Fitting a minibinder to the helices of NusB

How can a small protein cover a greasy patch while also satisfying the charged groups beside it? That is the problem on NusB, a transcription antitermination protein, here from an unclassified Mycoplasma. All structures and outcomes below are computed predictions, with designs judged at the interface and nothing measured.

Target: MEVEIFNNKNKKTRRELRIEVISVLYKYELLGEKINLEEVKEEFNLNNEQLKTLKRIENSYVFSKNIFNRLLNENWSWNRIDPLIRAILINAASEFKLIQPKIVFNEAIEITKMYYPLEEGEQNRDKKNLVNGILENFYKAILLIENKAKNEQN

Starting binder: GPAPPFATLDQIAALRAIPVADITEEEVQEIKRLLLKLKALIKTTPLGPAPRNFFQLLYKSHMKKLKKLARKVRARDGEPPNEGEFAELDED

Co-folded model of the target and the binder:
Amino acid sequence: MEVEIFNNKNKKTRRELRIEVISVLYKYELLGEKINLEEVKEEFNLNNEQLKTLKRIENSYVFSKNIFNRLLNENWSWNRIDPLIRAILINAASEFKLIQPKIVFNEAIEITKMYYPLEEGEQNRDKKNLVNGILENFYKAILLIENKAKNEQN
Amino acid sequence: GPAPPFATLDQIAALRAIPVADITEEEVQEIKRLLLKLKALIKTTPLGPAPRNFFQLLYKSHMKKLKKLARKVRARDGEPPNEGEFAELDED
Repeated sequence: MEVEIFNNKNKKTRRELRIEVISVLYKYELLGEKINLEEVKEEFNLNNEQLKTLKRIENSYVFSKNIFNRLLNENWSWNRIDPLIRAILINAASEFKLIQPKIVFNEAIEITKMYYPLEEGEQNRDKKNLVNGILENFYKAILLIENKAKNEQN
Repeated sequence: GPAPPFATLDQIAALRAIPVADITEEEVQEIKRLLLKLKALIKTTPLGPAPRNFFQLLYKSHMKKLKKLARKVRARDGEPPNEGEFAELDED
């Protein structure tokens, strides 16, 4: 039995697929709503891998948000961060267990640069440096939590 | 300031925060106007392919939600559905 070569000209890169997941997260962050996977299936044309990613994010959202909140200084809270930055951070948080950390950081930074290019003068702060710093501390926190859990099982 | 497609999305989100019980027909029509504006901005703003797809997906999502919202508001107000009301939003 021979499998016919699939000739679909609409192949998307991993980055493009990641940005689509981030668009879904951005919608829910902007609206202040929990992810609703039944709505997502109706409103976005996502593949099964992307839907699995969103399910994983739904399950871990509160955990990741609580870590991000603790990493922010006393004058900041999660809700004061731009909704798109929150979406980038939450997506990246979900990837650390599955994707090499160097790739997770690079993708988050490159995507941030697409929407927050640096301009001189009256621009927003350097958003890519903010994302990188928060993700570095998030990754360190996850490693500490995982190491502590392993030691307690001994 | 946010780039024009983000600013338009902020305006849509603010109107979507109004409960179905309280939203007026004028506010529903304002969401339609903002979606038409967003559609035009996606076409005219110099965007790379990935940001353009990002905004297009959000446009389609908000369009579908607007159609559902309008049906709920009509039911609240005892009015029949109007399936052609948002035909402009479906155009390329």

The 92-residue binder meets the target with its first and third helices. Each trial makes replacements in the baseline, the best design so far, and they carry forward only if it ranks better.

What does L58F do in the third helix? The design ranks far worse. Binder Leu58 lies against the target's Ser23, Tyr26 and Lys27, and with phenylalanine no reliable pose emerges. The rigid ring probably overfills this space.

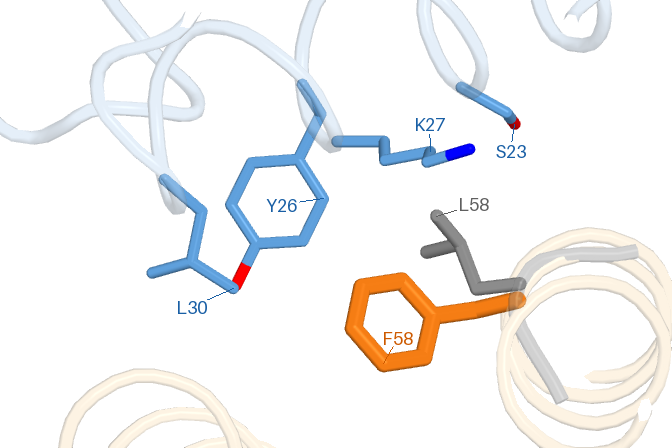
L58F near target Ser23, Tyr26, Lys27 and Leu30, with old side chains gray, new ones orange and target residues blue. Only one of the repeated predictions is pictured each time, with dashes for its possible hydrogen bonds; the description keeps to bonds found in a majority of the models.

How does A50L + F54I fare? It ranks far worse, without a dependable pose. Binder Ala50 only grazes the target, whereas Phe54 nestles among the target's Ile19, Ile22, Ser23, Tyr26, Leu84 and Tyr115. Isoleucine may fill that hollow poorly, though the pair cannot assign blame.

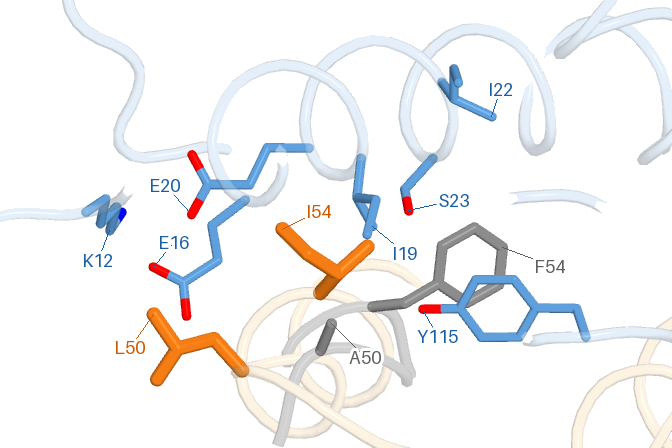
A50L + F54I near target Glu16, Ile19, Ser23 and Tyr115.

What follows from L9E + S61N? The design ranks far worse, and its placement is uncertain. Binder Leu9 covers target Tyr26, while Ser61 hydrogen-bonds to target Lys27 and Glu43 beside Phe44. Burying a charge or lengthening a snug polar group could each be costly.

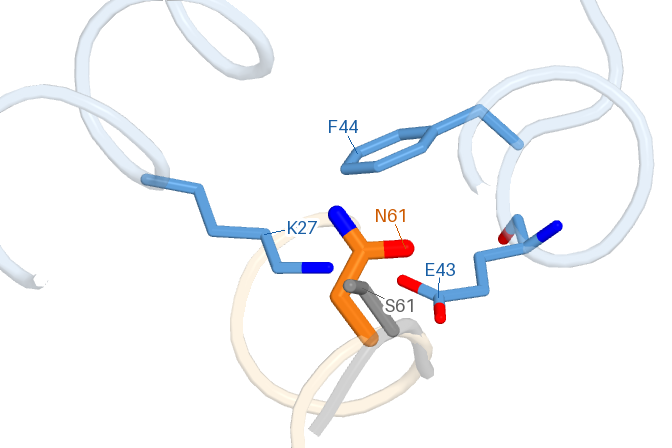
S61N, overlaid on the baseline pose, near target Lys27, Glu43 and Phe44.

What about D10A + N53A? This ranks far worse, with no trustworthy pose. Binder Asp10 merely brushes target Tyr26 and Leu30, but Asn53 hydrogen-bonds to target Glu20. Alanine cannot make that bond, a plausible but unisolated cause.

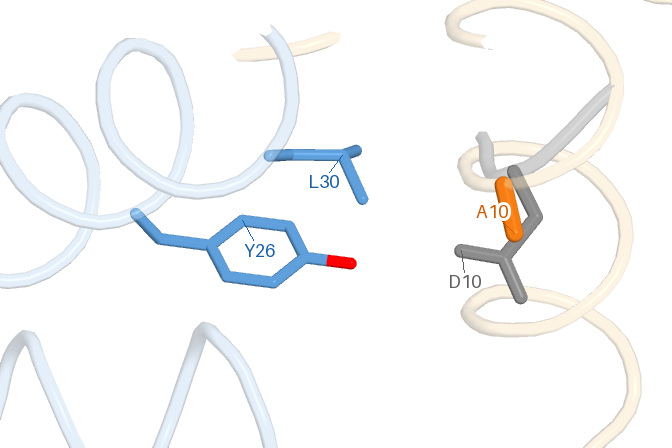
D10A near target Tyr26 and Leu30.

Where does A50L + S61R land? It ranks far worse and cannot be placed reliably. Arginine could in principle pair with target Glu43, but it may be too long for serine's niche and repel target Lys27. Binder Leu50's share remains unknown.

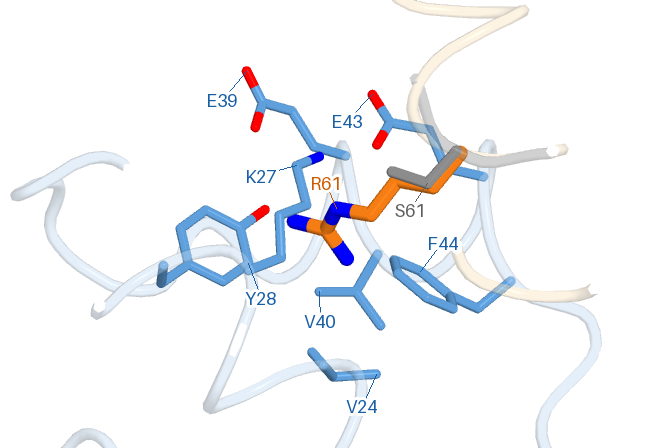
S61R, overlaid on the baseline pose, near target Lys27, Glu39, Glu43 and Phe44.

What happens with F54L + L58R? The variant ranks far worse, its pose unresolved. Both original binder residues touch target Ser23 and Tyr26. Shrinking the ring and bringing a positive charge toward target Lys27 could each disrupt this greasy core.

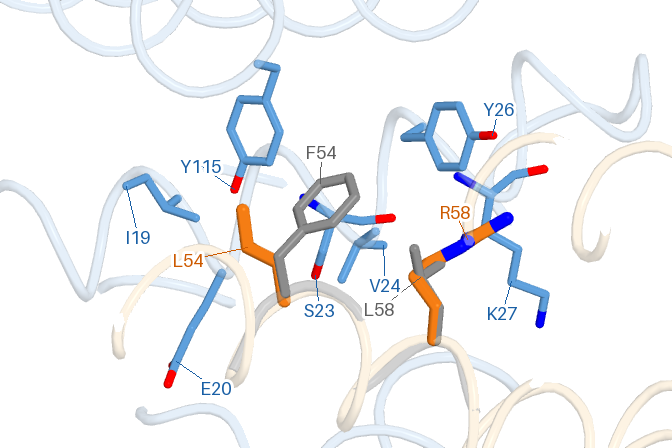
F54L + L58R, overlaid on the baseline pose, near target Ser23, Tyr26, Lys27 and Tyr115.

How does R16Q + P51M compare? It ranks far worse. Binder Gln16 skims target Leu31 as arginine did, and Met51 adds target Met114 to proline's contact with Tyr115. Binder Lys65 and Lys68 also gain contacts, while Phe54 loses target Leu84. That shift may matter, but the contacts hardly explain so large a drop.

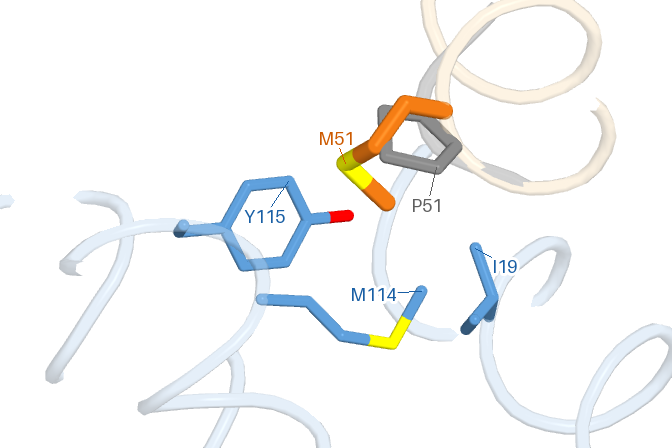
P51M near target Ile19, Met114 and Tyr115.

What is the effect of K64E? The design ranks worse. Binder Lys64 hydrogen-bonds to the backbone of target Glu42 and leans against Glu43. Glutamate loses the bond and scarcely reaches Glu43, as expected of a negative charge facing acidic neighbors.

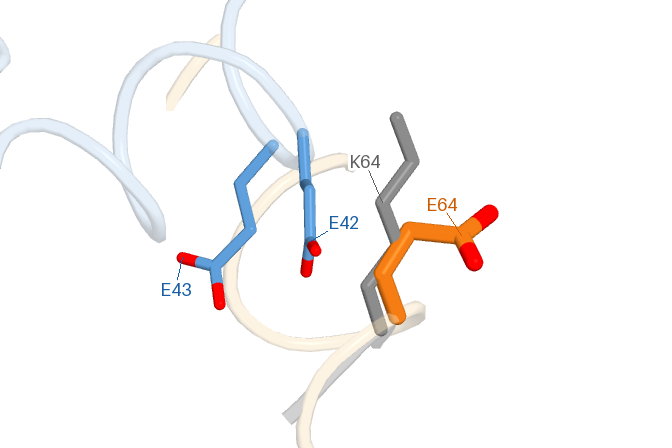
K64E near target Glu42 and Glu43.

What comes of F6M + L9F in the first helix? It ranks worse. Both binder positions leave target Tyr26: Met6 keeps Leu84 but trades Tyr115 for Tyr116, and Phe9 moves to Leu30. New contacts form elsewhere with target Tyr115 and Tyr116, yet binder Asn53 and Lys64 lose their hydrogen bonds. The rearrangement apparently costs more than it returns.

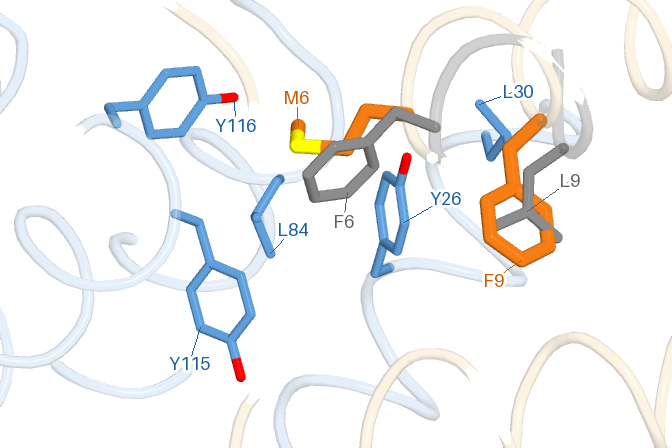
F6M + L9F near target Tyr26, Leu30, Leu84, Tyr115 and Tyr116.

How is L9W + F54Y received? It ranks far worse, yielding no credible pose. Both binder positions border target Tyr26, so a bulky indole or an added hydroxyl in a mostly nonpolar hollow could crowd the fit.

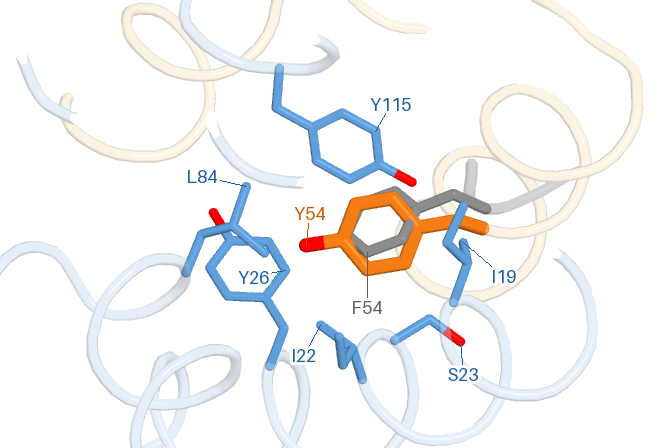
F54Y near target Ile19, Ser23, Tyr26, Leu84 and Tyr115.

And S61T + K64G? The pair ranks far worse, with the binder's position in doubt. Threonine keeps a hydroxyl but adds a methyl near target Lys27 and Glu43. Glycine removes the lysine that reaches target Glu42 and tends to loosen helices. Either could be responsible.

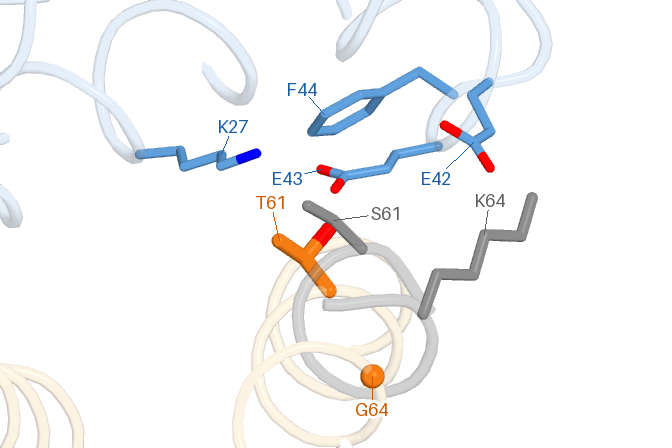
S61T + K64G near target Lys27, Glu42, Glu43 and Phe44.

What does P2M do near the binder's amino terminus? It ranks better and becomes the baseline. Proline has no stable contact, while methionine reaches target Tyr115. Binder Ala50 also settles against target Met114, although Phe54 loses target Ile22. A flexible nonpolar chain seems to extend the covered patch.

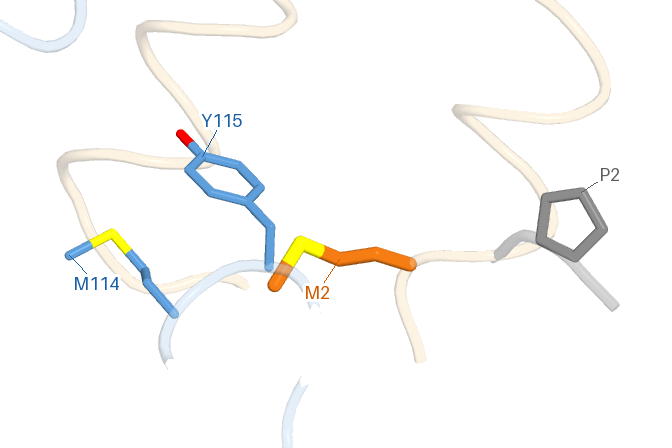
P2M near target Met114 and Tyr115, with the old binder overlaid on the new pose.

What results from M2A + Q56K? The design ranks worse. Binder Ala2 loses target Tyr115, Ala50 leaves target Met114, and Phe54 regains target Ile22. Binder position 56 has no lasting contact either way. This reversal of the previous changes points to the missing methionine.

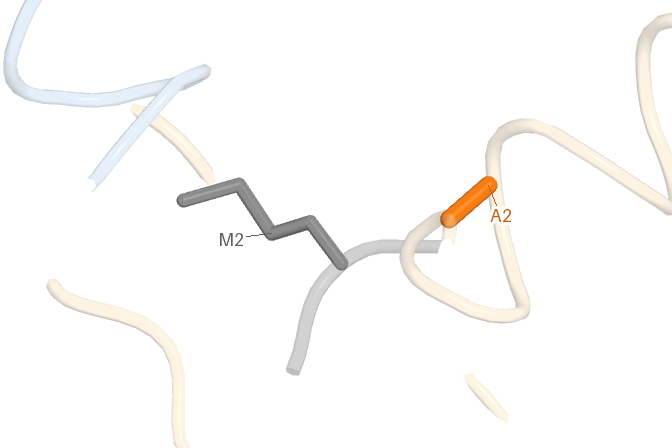
M2A, with the old binder overlaid on the new pose and no target residue close enough to draw.

How does L57N compare? It ranks about the same, so the baseline stands. Binder Leu57 touches target Glu20 and Phe44, and asparagine retains only Phe44. This position seems to tolerate a polar group.

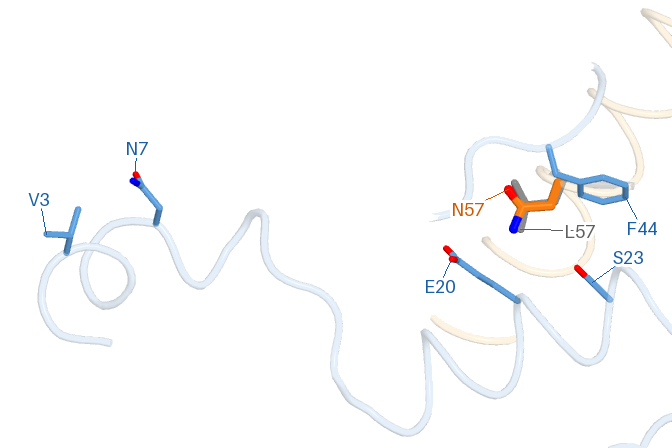
L57N near target Glu20, Ser23 and Phe44.

What about A50L + L57N? It ranks better, and both replacements carry forward. Binder Asn57 again keeps only target Phe44, while Leu50 extends alanine's contact with target Met114 to Arg15, Glu16 and Ile19. Since L57N alone is neutral, the leucine probably supplies the gain by covering more surface. Its earlier setbacks therefore likely stem from F54I and S61R, although the baseline has since changed.

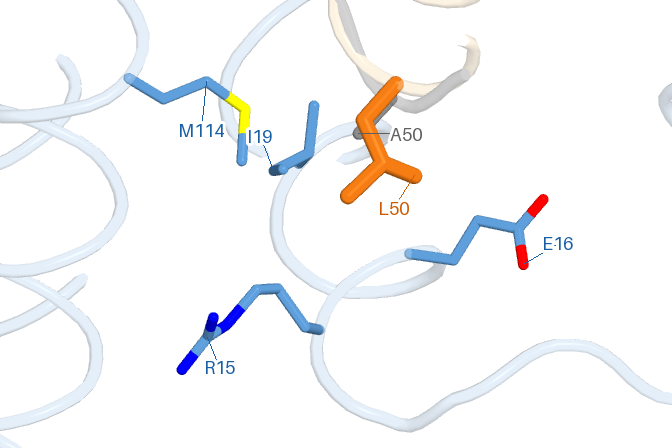
A50L near target Arg15, Glu16, Ile19 and Met114.

Where does R16F + Q56K stand? It ranks better, and both join the baseline. Binder Phe16 takes over arginine's current contact with target Leu31, while Lys56 makes no steady contact. Binder Lys65 gains target Leu31 and moves its salt bridge from Glu39 to Glu33. A ring should suit leucine better than a charged group does, but neither replacement is tested alone.

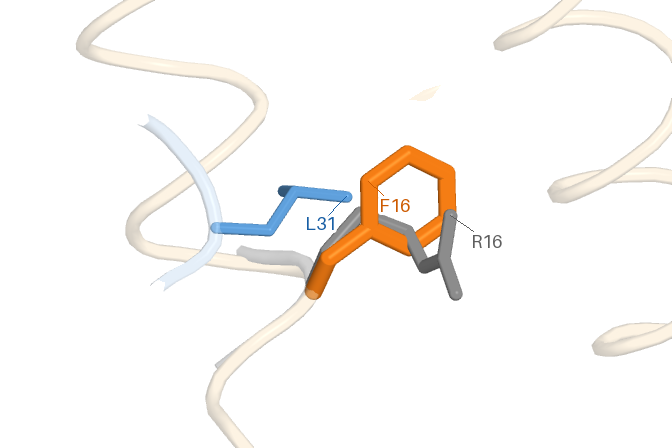
R16F near target Leu31.

What does F54W do? It ranks far worse, and no convincing pose remains. Binder Phe54 sits among target Ile19, Ser23, Tyr26, Leu84 and Tyr115. Tryptophan is probably too large, and together with the paired trials of isoleucine, leucine and tyrosine, this suggests a hollow closely matched to phenylalanine.

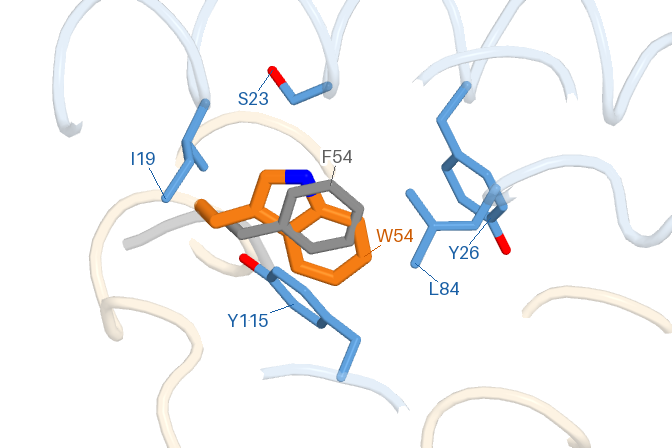
F54W, overlaid on the baseline pose, near target Ile19, Ser23, Tyr26, Leu84 and Tyr115.

The best design overall carries P2M + R16F + A50L + Q56K + L57N. It ranks far better than the start, and its interface is predicted with confidence.

Final binder: GMAPPFATLDQIAALFAIPVADITEEEVQEIKRLLLKLKALIKTTPLGPLPRNFFKNLYKSHMKKLKKLARKVRARDGEPPNEGEFAELDED

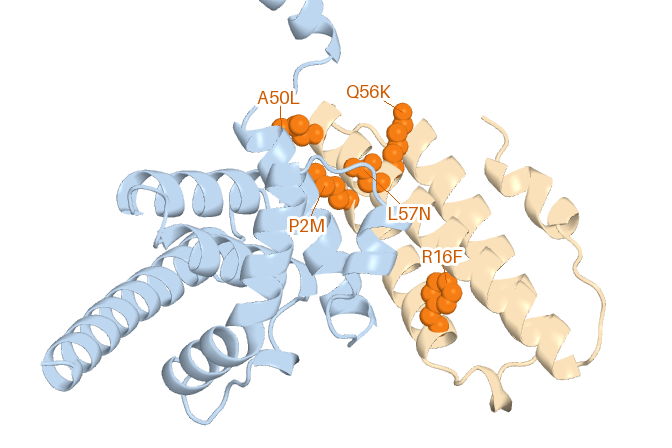
The final complex, with the target pale blue, the binder pale orange and changed side chains as orange spheres.

For this target, the predictions favor a closely fitted nonpolar core: binder Phe54 and Leu58, joined by Phe6 and Leu9, around target Tyr26 and the neighboring Leu84 and Tyr115. At the rim they favor larger nonpolar side chains, with binder Met2 on target Tyr115, Leu50 on Ile19 and Met114, and, less certainly, Phe16 on Leu31. Binder position 57 accepts either leucine or asparagine.

The favored polar contacts are binder Asn53 to target Glu20, a small Ser61 between target Lys27 and Glu43, and binder lysines 64, 65 and 68 facing the target's glutamates. The clearest things to avoid are larger side chains at binder positions 54 and 58 and a negative charge at 64. Paired trials also caution against charges in the core, a smaller residue at 54, and replacing binder Pro51, Asn53 or Ser61.